Interviewer: A tyrosine on a helix is the landmark of this site on FlgC, a flagellar basal-body rod protein from Oceanibacterium hippocampi. The target sequence is: MNNVYDIARSGMAAATQRLTVSAGNVANINTSAPVERVGDEPDDVYRPRRVEQAPAAGGGVQTSVRLQDPPLIYGPDGTSAAGLRAYPNVDPVREAVDQMVAVSSYKANASVLAAQSKIDETLLDLKS

The starting design is an 88-residue minibinder: MKKKKGETMKLEQTQYDKDGNELQTETITVPEDYSLYEAFIKNKNKKFSIDVGDIIFEIEYDPKEGIATIKLYDNGELIDTTKQKRVD

In silico complex, binder last:
């Protein structure tokens, strides 16, 4: 049996992980590399990540991280041999929405934690 | 055909309250190539931050210790500190 503190903290941890992954995607959105041959994927372009979230046994959440699929998008580049340049497959609007959802989730779980702590504090102050 | 996909590693994540009290430690599974160094340090930044509504997210990475420190501020007030490090 998981208590309310553990469940709320797991939700806060999941939200922090979502923010960290999204922050990394945004920080690297402007990386790119020319494509040397048609069909090649350059190794030196940042590959964005996504957080997957599932219910944990006993309550709360667990997270894992995996690569965005597809990881790269391509645009024209007349200076490359293949005429293409690879960019991270990052949608800044999607990242902003994901960040706002993560913050909202964090705040909801933090409120549960604070409320439970207040209840426990009141119970420990049994004076009458 | 690509090899080595699906490899993962473990990060230990410790949460602290605004006063620095340790709240919880848990383990998170991430891809083997998940690198906070590549995400944040390659740009020569010791600290990276974004604003999300009234929350400021801040992350610093210490390459000597291999520890990322994540701080959340609500209207300028620190409300959470989380540290992540690889454990396997």
């Amino acid at each position: 049996m998981n208590n309310v503190y553990d469940i709320a903290r797991s939700g806060m941890a999941a939200a922090t992980q979502r923010l960290t992954v999204s922050a990394g995607n945004v920080a690297n959105i402007n990386t790119s590399a020319p494509v040397e041959r048609v069909g090649d994927e350059p190794d030196d372009v940042y590959r964005p990540r996504r957080v997957e979230q599932a219910p944990a046994a006993g309550g709360g959440v667990q997270t894992s991280v995996r690569l965005q699929d597809p990881p790269l998008i391509y645009g024209p580049d007349g200076t490359s041999a293949a005429g293409l340049r690879a960019y991270p497959n990052v949608d800044p609007v999607r990242e902003a929405v994901d960040q706002m959802v993560a913050v909202s989730s964090y705040k909801a779980n933090a409120s549960v934690l604070a409320a439970q702590s207040k209840i426990d504090e009141t119970l420990l102050d049994l004076k009458s | 055909m690509k090899k080595k996909k699906g490899e993962t590693m473990k990060l230990e994540q410790t949460q602290y309250d605004k006063d620095g009290n340790e709240l919880q430690t848990e383990t998170i599974t991430v891809p083997e190539d998940y690198s906070l160094y590549e995400a944040f340090i390659k740009n020569k930044n010791k600290k990276f931050s974004i604003d999300v509504g009234d929350i400021i997210f801040e992350i610093e990475y210490d390459p000597k210790e291999g520890i990322a420190t994540i701080k959340l501020y609500d209207n300028g007030e620190l409300i959470d500190t989380t540290k992540q490090k690889r454990v396997d």

How is a mutation in the binder judged?

Designer: Each trial is built on the best design so far, the reference, and compared with it. Structures and binding effects alike are computed, not measured.

Interviewer: What does Q15K/I28V do?

Designer: On the binder's first two strands, Gln15 rests on target Ala13, and Ile28 grazes target Gln17 and Thr63. Predicted affinity falls sharply. The binder can no longer be placed reliably, so there are no contacts to show whether the added charge or the shorter side chain is responsible.

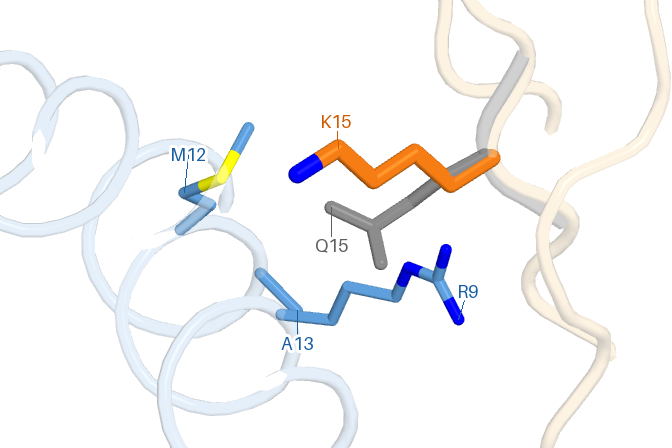
Q15K laid onto the earlier pose, with the old side chain gray, the new one orange, and target Arg9, Met12 and Ala13 blue. Here and below, any dashes link polar atoms that lie close in one sampled model; a bond that most other predictions lack is treated as absent in the text.

Interviewer: What about K5R, at a loop lysine with no lasting target contact?

Designer: It is predicted to be tolerated, without gain, so the reference stays. The arginine forms a salt bridge with target Glu41 but also approaches target Arg47. Attraction and repulsion may cancel.

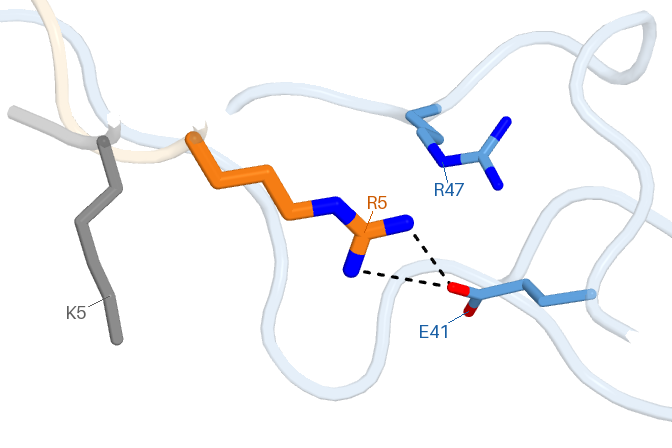
K5R with target Glu41 and Arg47.

Interviewer: F48Y adds a hydroxyl to a third-strand ring lying against target Ala23 and Ala27. What follows?

Designer: The modelled interaction gets weaker. Tyrosine keeps both contacts, but binder Ala39 loses its backbone hydrogen bond to target Asn28, and binder Phe40 leaves target Ala23 and Gly24. The hydroxyl may be hard to accommodate on this flat, nonpolar patch without disturbing the binder's helix.

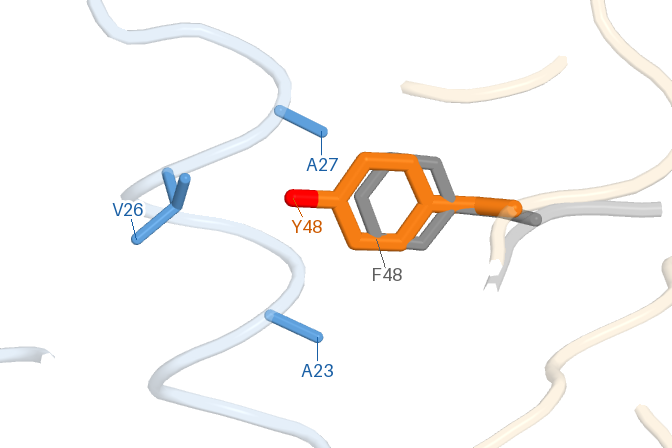
F48Y beside target Ala23, Val26 and Ala27.

Interviewer: And A39L/Q84M?

Designer: Binder Ala39 makes that backbone bond to target Asn28, while Gln84, on the binder's sixth strand, hydrogen-bonds to target Gln17. The pair is predicted to be severely damaging, and no dependable binding arrangement emerges. Leucine might crowd the helix, and methionine cannot reproduce an amide's hydrogen bonding, but neither effect is isolated.

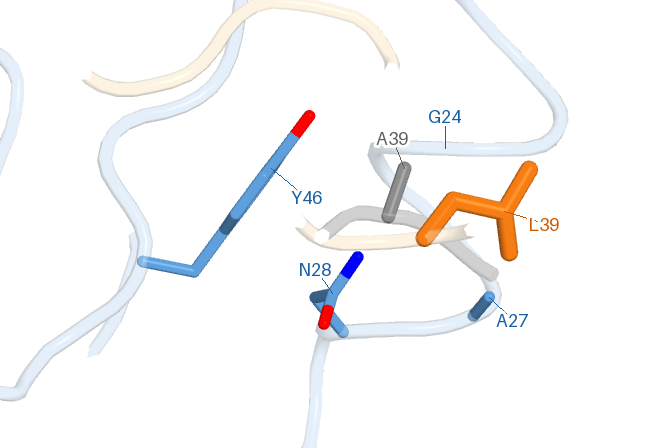
A39L among target Gly24, Ala27, Asn28 and Tyr46.

Interviewer: I79V trims a sixth-strand residue that only brushes target Tyr106. How does it fare?

Designer: Predicted affinity decreases greatly. Valine actually settles against the tyrosine, while the binder's helix loses contacts with target Ala23, Gly24 and Asn28. The local contacts don't explain so large a loss.

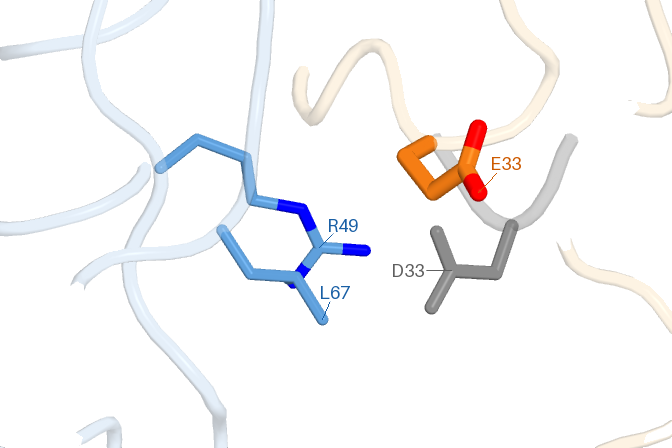
D33E with target Arg49 and Leu67.

Interviewer: Before I79V in the order of trials comes D33E/A39G. What happens there?

Designer: Binder Asp33, in a loop, holds target Arg49 through a salt bridge and a backbone hydrogen bond, and binder Ala39 bonds to target Asn28. Predicted affinity falls steeply, and the binder's placement becomes uncertain. A longer acid could misalign the bridge, or glycine could loosen the helix. Neither this pair nor I79V is kept.

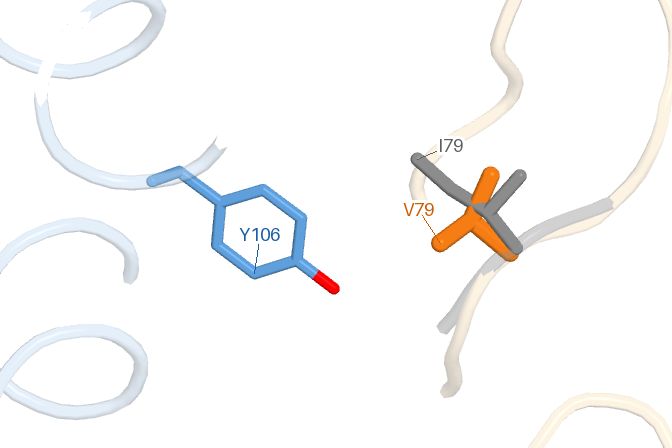
I79V next to target Tyr106.

Interviewer: What comes of D54G, at a loop aspartate that forms a salt bridge with target Lys107?

Designer: It is expected to reduce affinity greatly. Glycine makes no persistent contact, and binder Gln15 and Phe40 also lose some packing. The missing charge pair is a likely cause, perhaps along with a floppier loop.

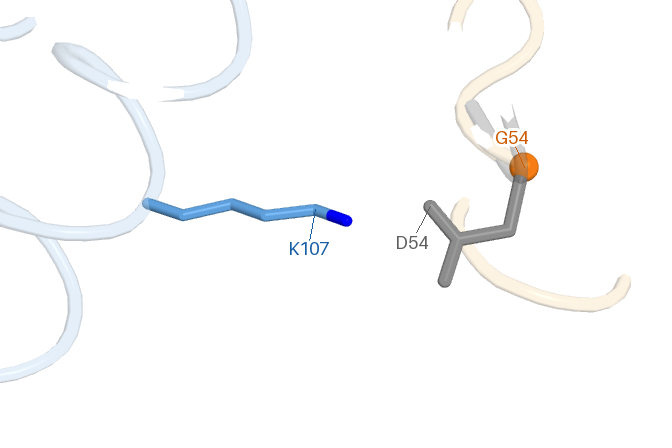
D54G with target Lys107.

Interviewer: I50M changes a third-strand residue that leans on target Gln99. What is the effect?

Designer: Predicted affinity increases, and this becomes the reference. Methionine keeps target Gln99 and also reaches Ala23. Elsewhere, binder Ile28 now meets target Gln17, and binder Leu72 meets target Leu19. A flexible, unbranched chain probably fits the space between the target helices better.

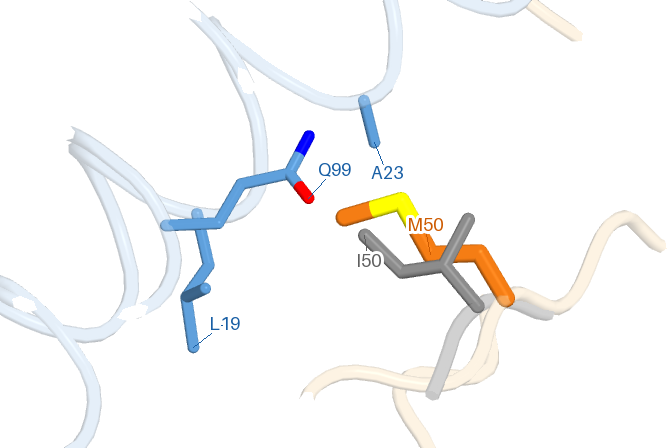
I50M among target Leu19, Ala23 and Gln99.

Interviewer: How about V30L, where the second strand rests against target Val65?

Designer: Predicted affinity falls. Leucine still touches that valine, but binder Thr29 loses its backbone hydrogen bond to it, and binder Pro31 leaves target Arg66. The extra length may pry the paired strands apart.

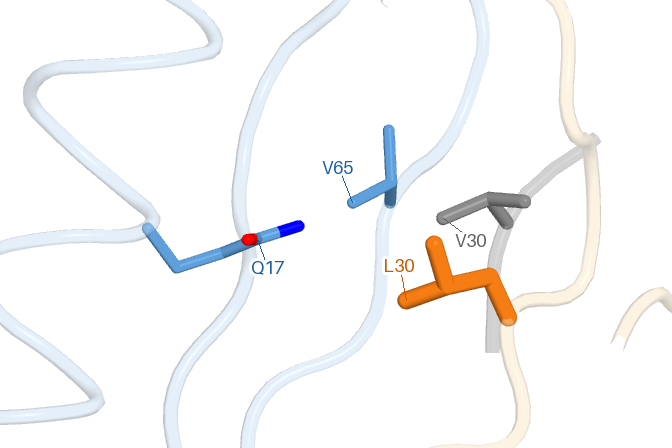
V30L with target Gln17 and Val65.

Interviewer: K44W replaces a loop lysine that contacts target Ala27. What does that do?

Designer: Predicted affinity is essentially unchanged, and the mutation is not kept. Tryptophan retains the contact and hydrogen-bonds to that alanine's backbone, while binder Ile79 loses a backbone bond to target Tyr106. The two may offset each other.

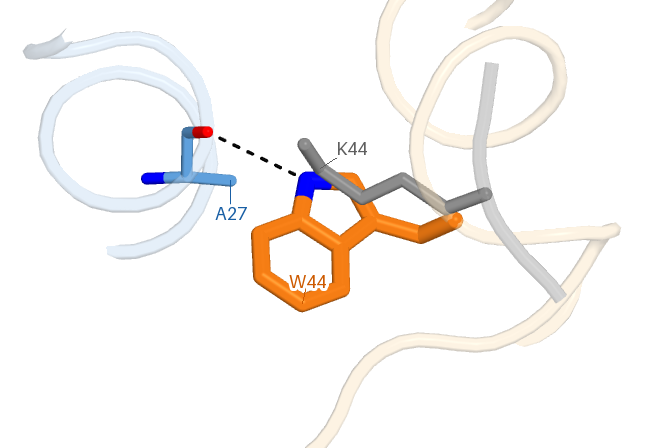
K44W beside target Ala27.

Interviewer: And D80I?

Designer: Asp80, on the binder's sixth strand, lies against target Tyr106 and hydrogen-bonds to it. The modelled interaction gets much weaker. Isoleucine preserves the packing but cannot make the bond, and the backbone bond from binder Ile79 goes too. This tyrosine seems to need a polar partner as well as nonpolar cover.

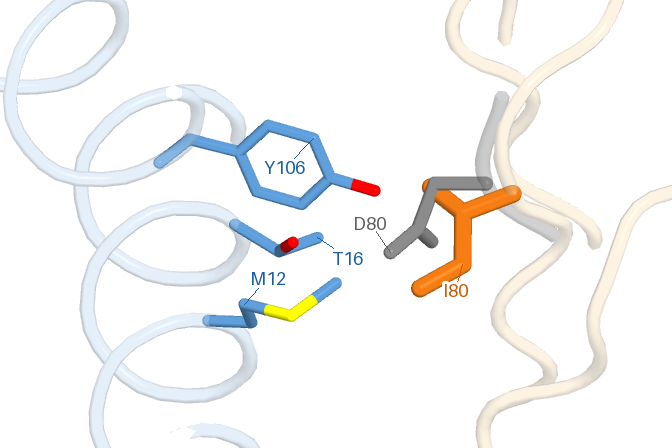
D80I with target Met12, Thr16 and Tyr106.

Interviewer: What is the prediction for A39D/I70F?

Designer: In this reference, binder Ala39 bonds to target Asn28 and touches target Tyr46. Ile70, on the binder's fifth strand, skims target Thr16 and Thr20. Predicted affinity decreases. The binder shifts, with its Phe70 against target Thr16, and its Asp39 gains a salt bridge to target Arg49 as its Asp33 loses one. The acids may compete, though the larger ring could also drive the movement.

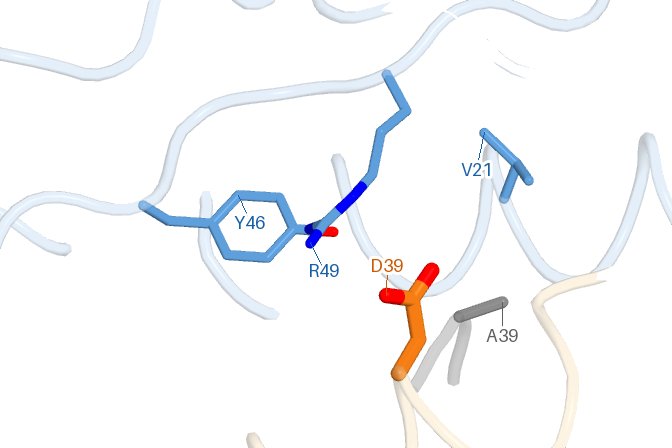
A39D near target Val21, Tyr46 and Arg49, with the old binder laid onto the new pose.

Interviewer: Binder Lys2 sits in a loop without a consistent target partner. What about K2R?

Designer: Predicted affinity holds level, and the reference stays. Arginine finds no partner either, as expected of a position outside the interface.

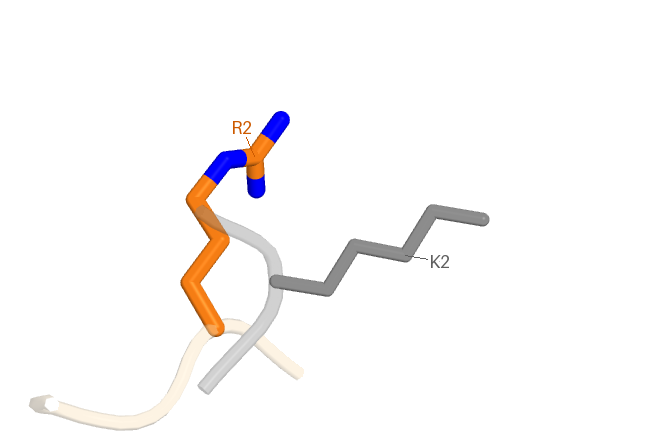
K2R, with the old binder laid onto the new pose and no target residue near enough to draw.

Interviewer: How does L72F/D80I turn out?

Designer: Leu72, on the binder's fifth strand, touches target Leu19 and Tyr106, and binder Asp80 bonds to that tyrosine. The pair is predicted to be highly damaging. In a shifted pose, the phenylalanine keeps only target Leu19, and the isoleucine lies against the tyrosine without bonding. D80I causes a large predicted loss alone, so this says little about L72F.

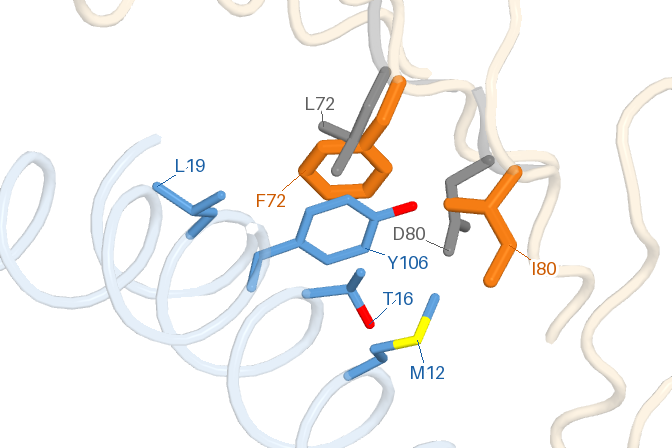
L72F/D80I with target Met12, Thr16, Leu19 and Tyr106.

Interviewer: F48D puts an acid in place of the ring that now rests on target Ala27. What results?

Designer: Predicted affinity falls a long way. Aspartate hardly reaches the alanine, and the binder's helix loses packing against target Thr20, Ala23 and Tyr46. Taken with F48Y, this suggests that a wholly nonpolar ring here helps seat the helix.

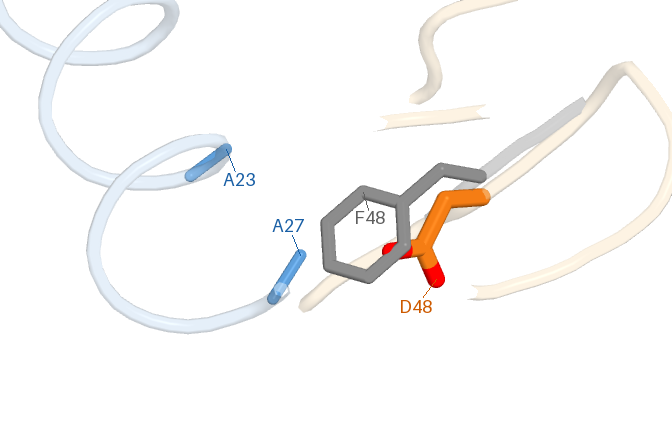
F48D beside target Ala23 and Ala27.

Interviewer: What about Q24Y/I55F?

Designer: Gln24, on the binder's second strand, lies along target Arg9, and Ile55, on its fourth, contacts target Val103 and Lys107. The pair is expected to enhance affinity and joins I50M in the reference. Both old sets of contacts survive, with the tyrosine adding target Ser10 and Ala13, and the phenylalanine adding target Leu19 and Tyr106. The rings plausibly cover more helical surface, though the credit cannot be divided between them.

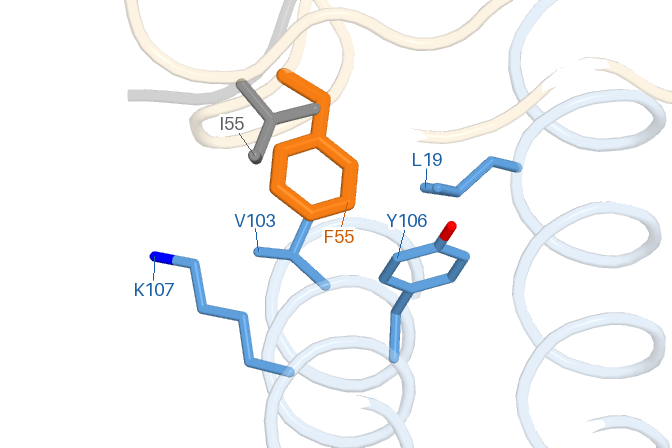
I55F among target Leu19, Val103, Tyr106 and Lys107.

Interviewer: And T29E/L72S?

Designer: Binder Thr29 pairs backbone to backbone with target Val65, and binder Leu72 now touches target Thr16, Leu19 and Tyr106. The modelled interaction gets far weaker. The binder moves, glutamate has no stable contact, and serine retains only the tyrosine, now with a hydrogen bond. Lost strand pairing and lost nonpolar bulk could each contribute.

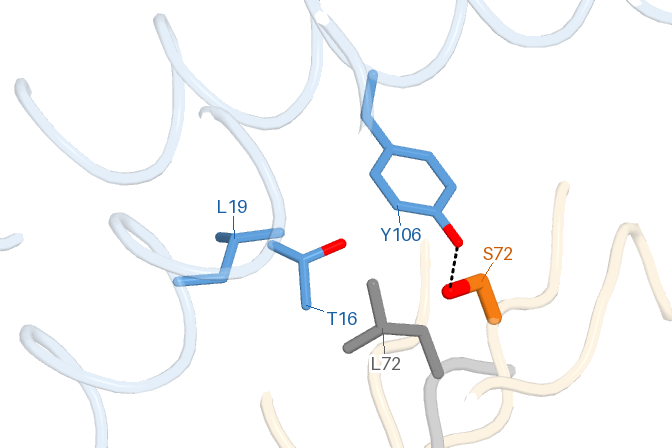
L72S with target Thr16, Leu19 and Tyr106.

Interviewer: What does Q13F/Y34W do?

Designer: Gln13, on the binder's first strand, lightly touches target Ala13 and Gln17. Tyr34, in a binder loop, hydrogen-bonds to target Gln17 and nestles against target Val21, Arg49 and Val65. Predicted affinity decreases sharply. Phenylalanine meets target Gln17, but tryptophan loses the hydrogen bond and the Val65 contact, and the pose shifts, breaking binder Thr29's strand pairing. Either ring may be too bulky for its place.

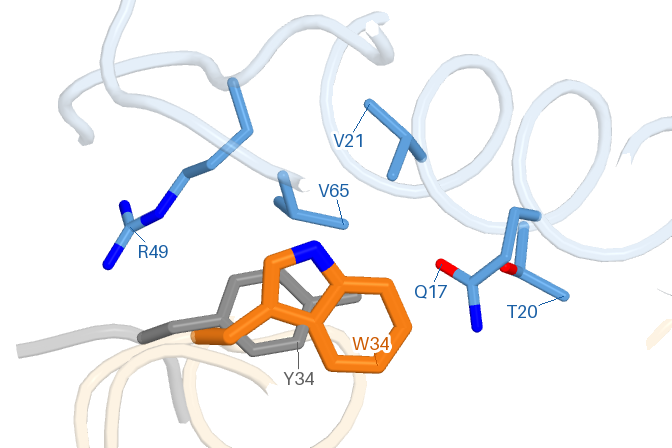
Y34W among target Gln17, Thr20, Val21, Arg49 and Val65.

Interviewer: E26N neutralizes a second-strand glutamate at the fringe of target Ala13, Val61 and Thr63. How does it fare?

Designer: It is predicted to be tolerated but brings no advantage, so it is not carried forward. Asparagine just grazes target Ala13, and binder Tyr24 picks up target Asp6. The charge here probably contributes little.

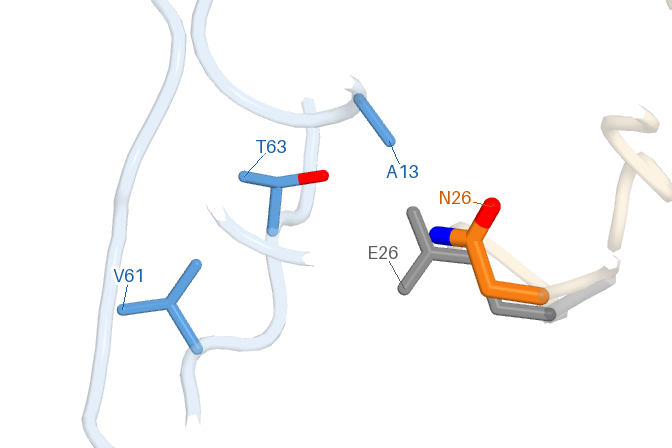
E26N with target Ala13, Val61 and Thr63.

Interviewer: Which design is best overall?

Designer: The one carrying Q24Y/I50M/I55F, whose predicted affinity is far above that of the start, with a confidently modelled interface. Its sequence is: MKKKKGETMKLEQTQYDKDGNELYTETITVPEDYSLYEAFIKNKNKKFSMDVGDFIFEIEYDPKEGIATIKLYDNGELIDTTKQKRVD

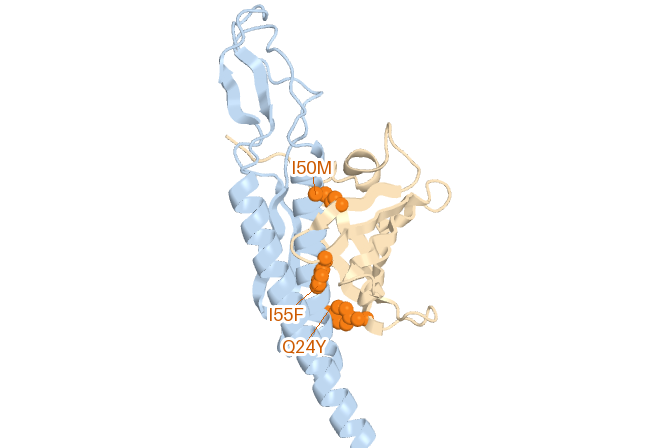
The final complex, with the target pale blue, the binder pale orange and the Q24Y/I50M/I55F side chains as orange spheres.

Interviewer: So what does this target want from a binder?

Designer: The predictions favor broad nonpolar cover over the target's helices, around Leu19, Ala23, Ala27 and Val103. On the binder, that means a flexible methionine at 50, phenylalanine at 48 and probably leucine at 72. Aromatic rings at 24 and 55 are favored as a pair.

They also favor specific polar partners: binder Asp54 for target Lys107, and binder Asp80, with Ile79 beside it, for target Tyr106. Valine at binder position 30 appears to suit the backbone pairing with target Val65. Binder Asp33, Tyr34 and Ala39 look worth keeping, though that evidence comes only from double mutations.

The changes to avoid, by these predictions, are adding polarity at binder position 48, removing the acid at 54 or 80, shortening Ile79 and adding bulk at the strand pairing. The substitutions at binder positions 2, 5, 26 and 44 leave predicted affinity about where it is, even when they add a contact.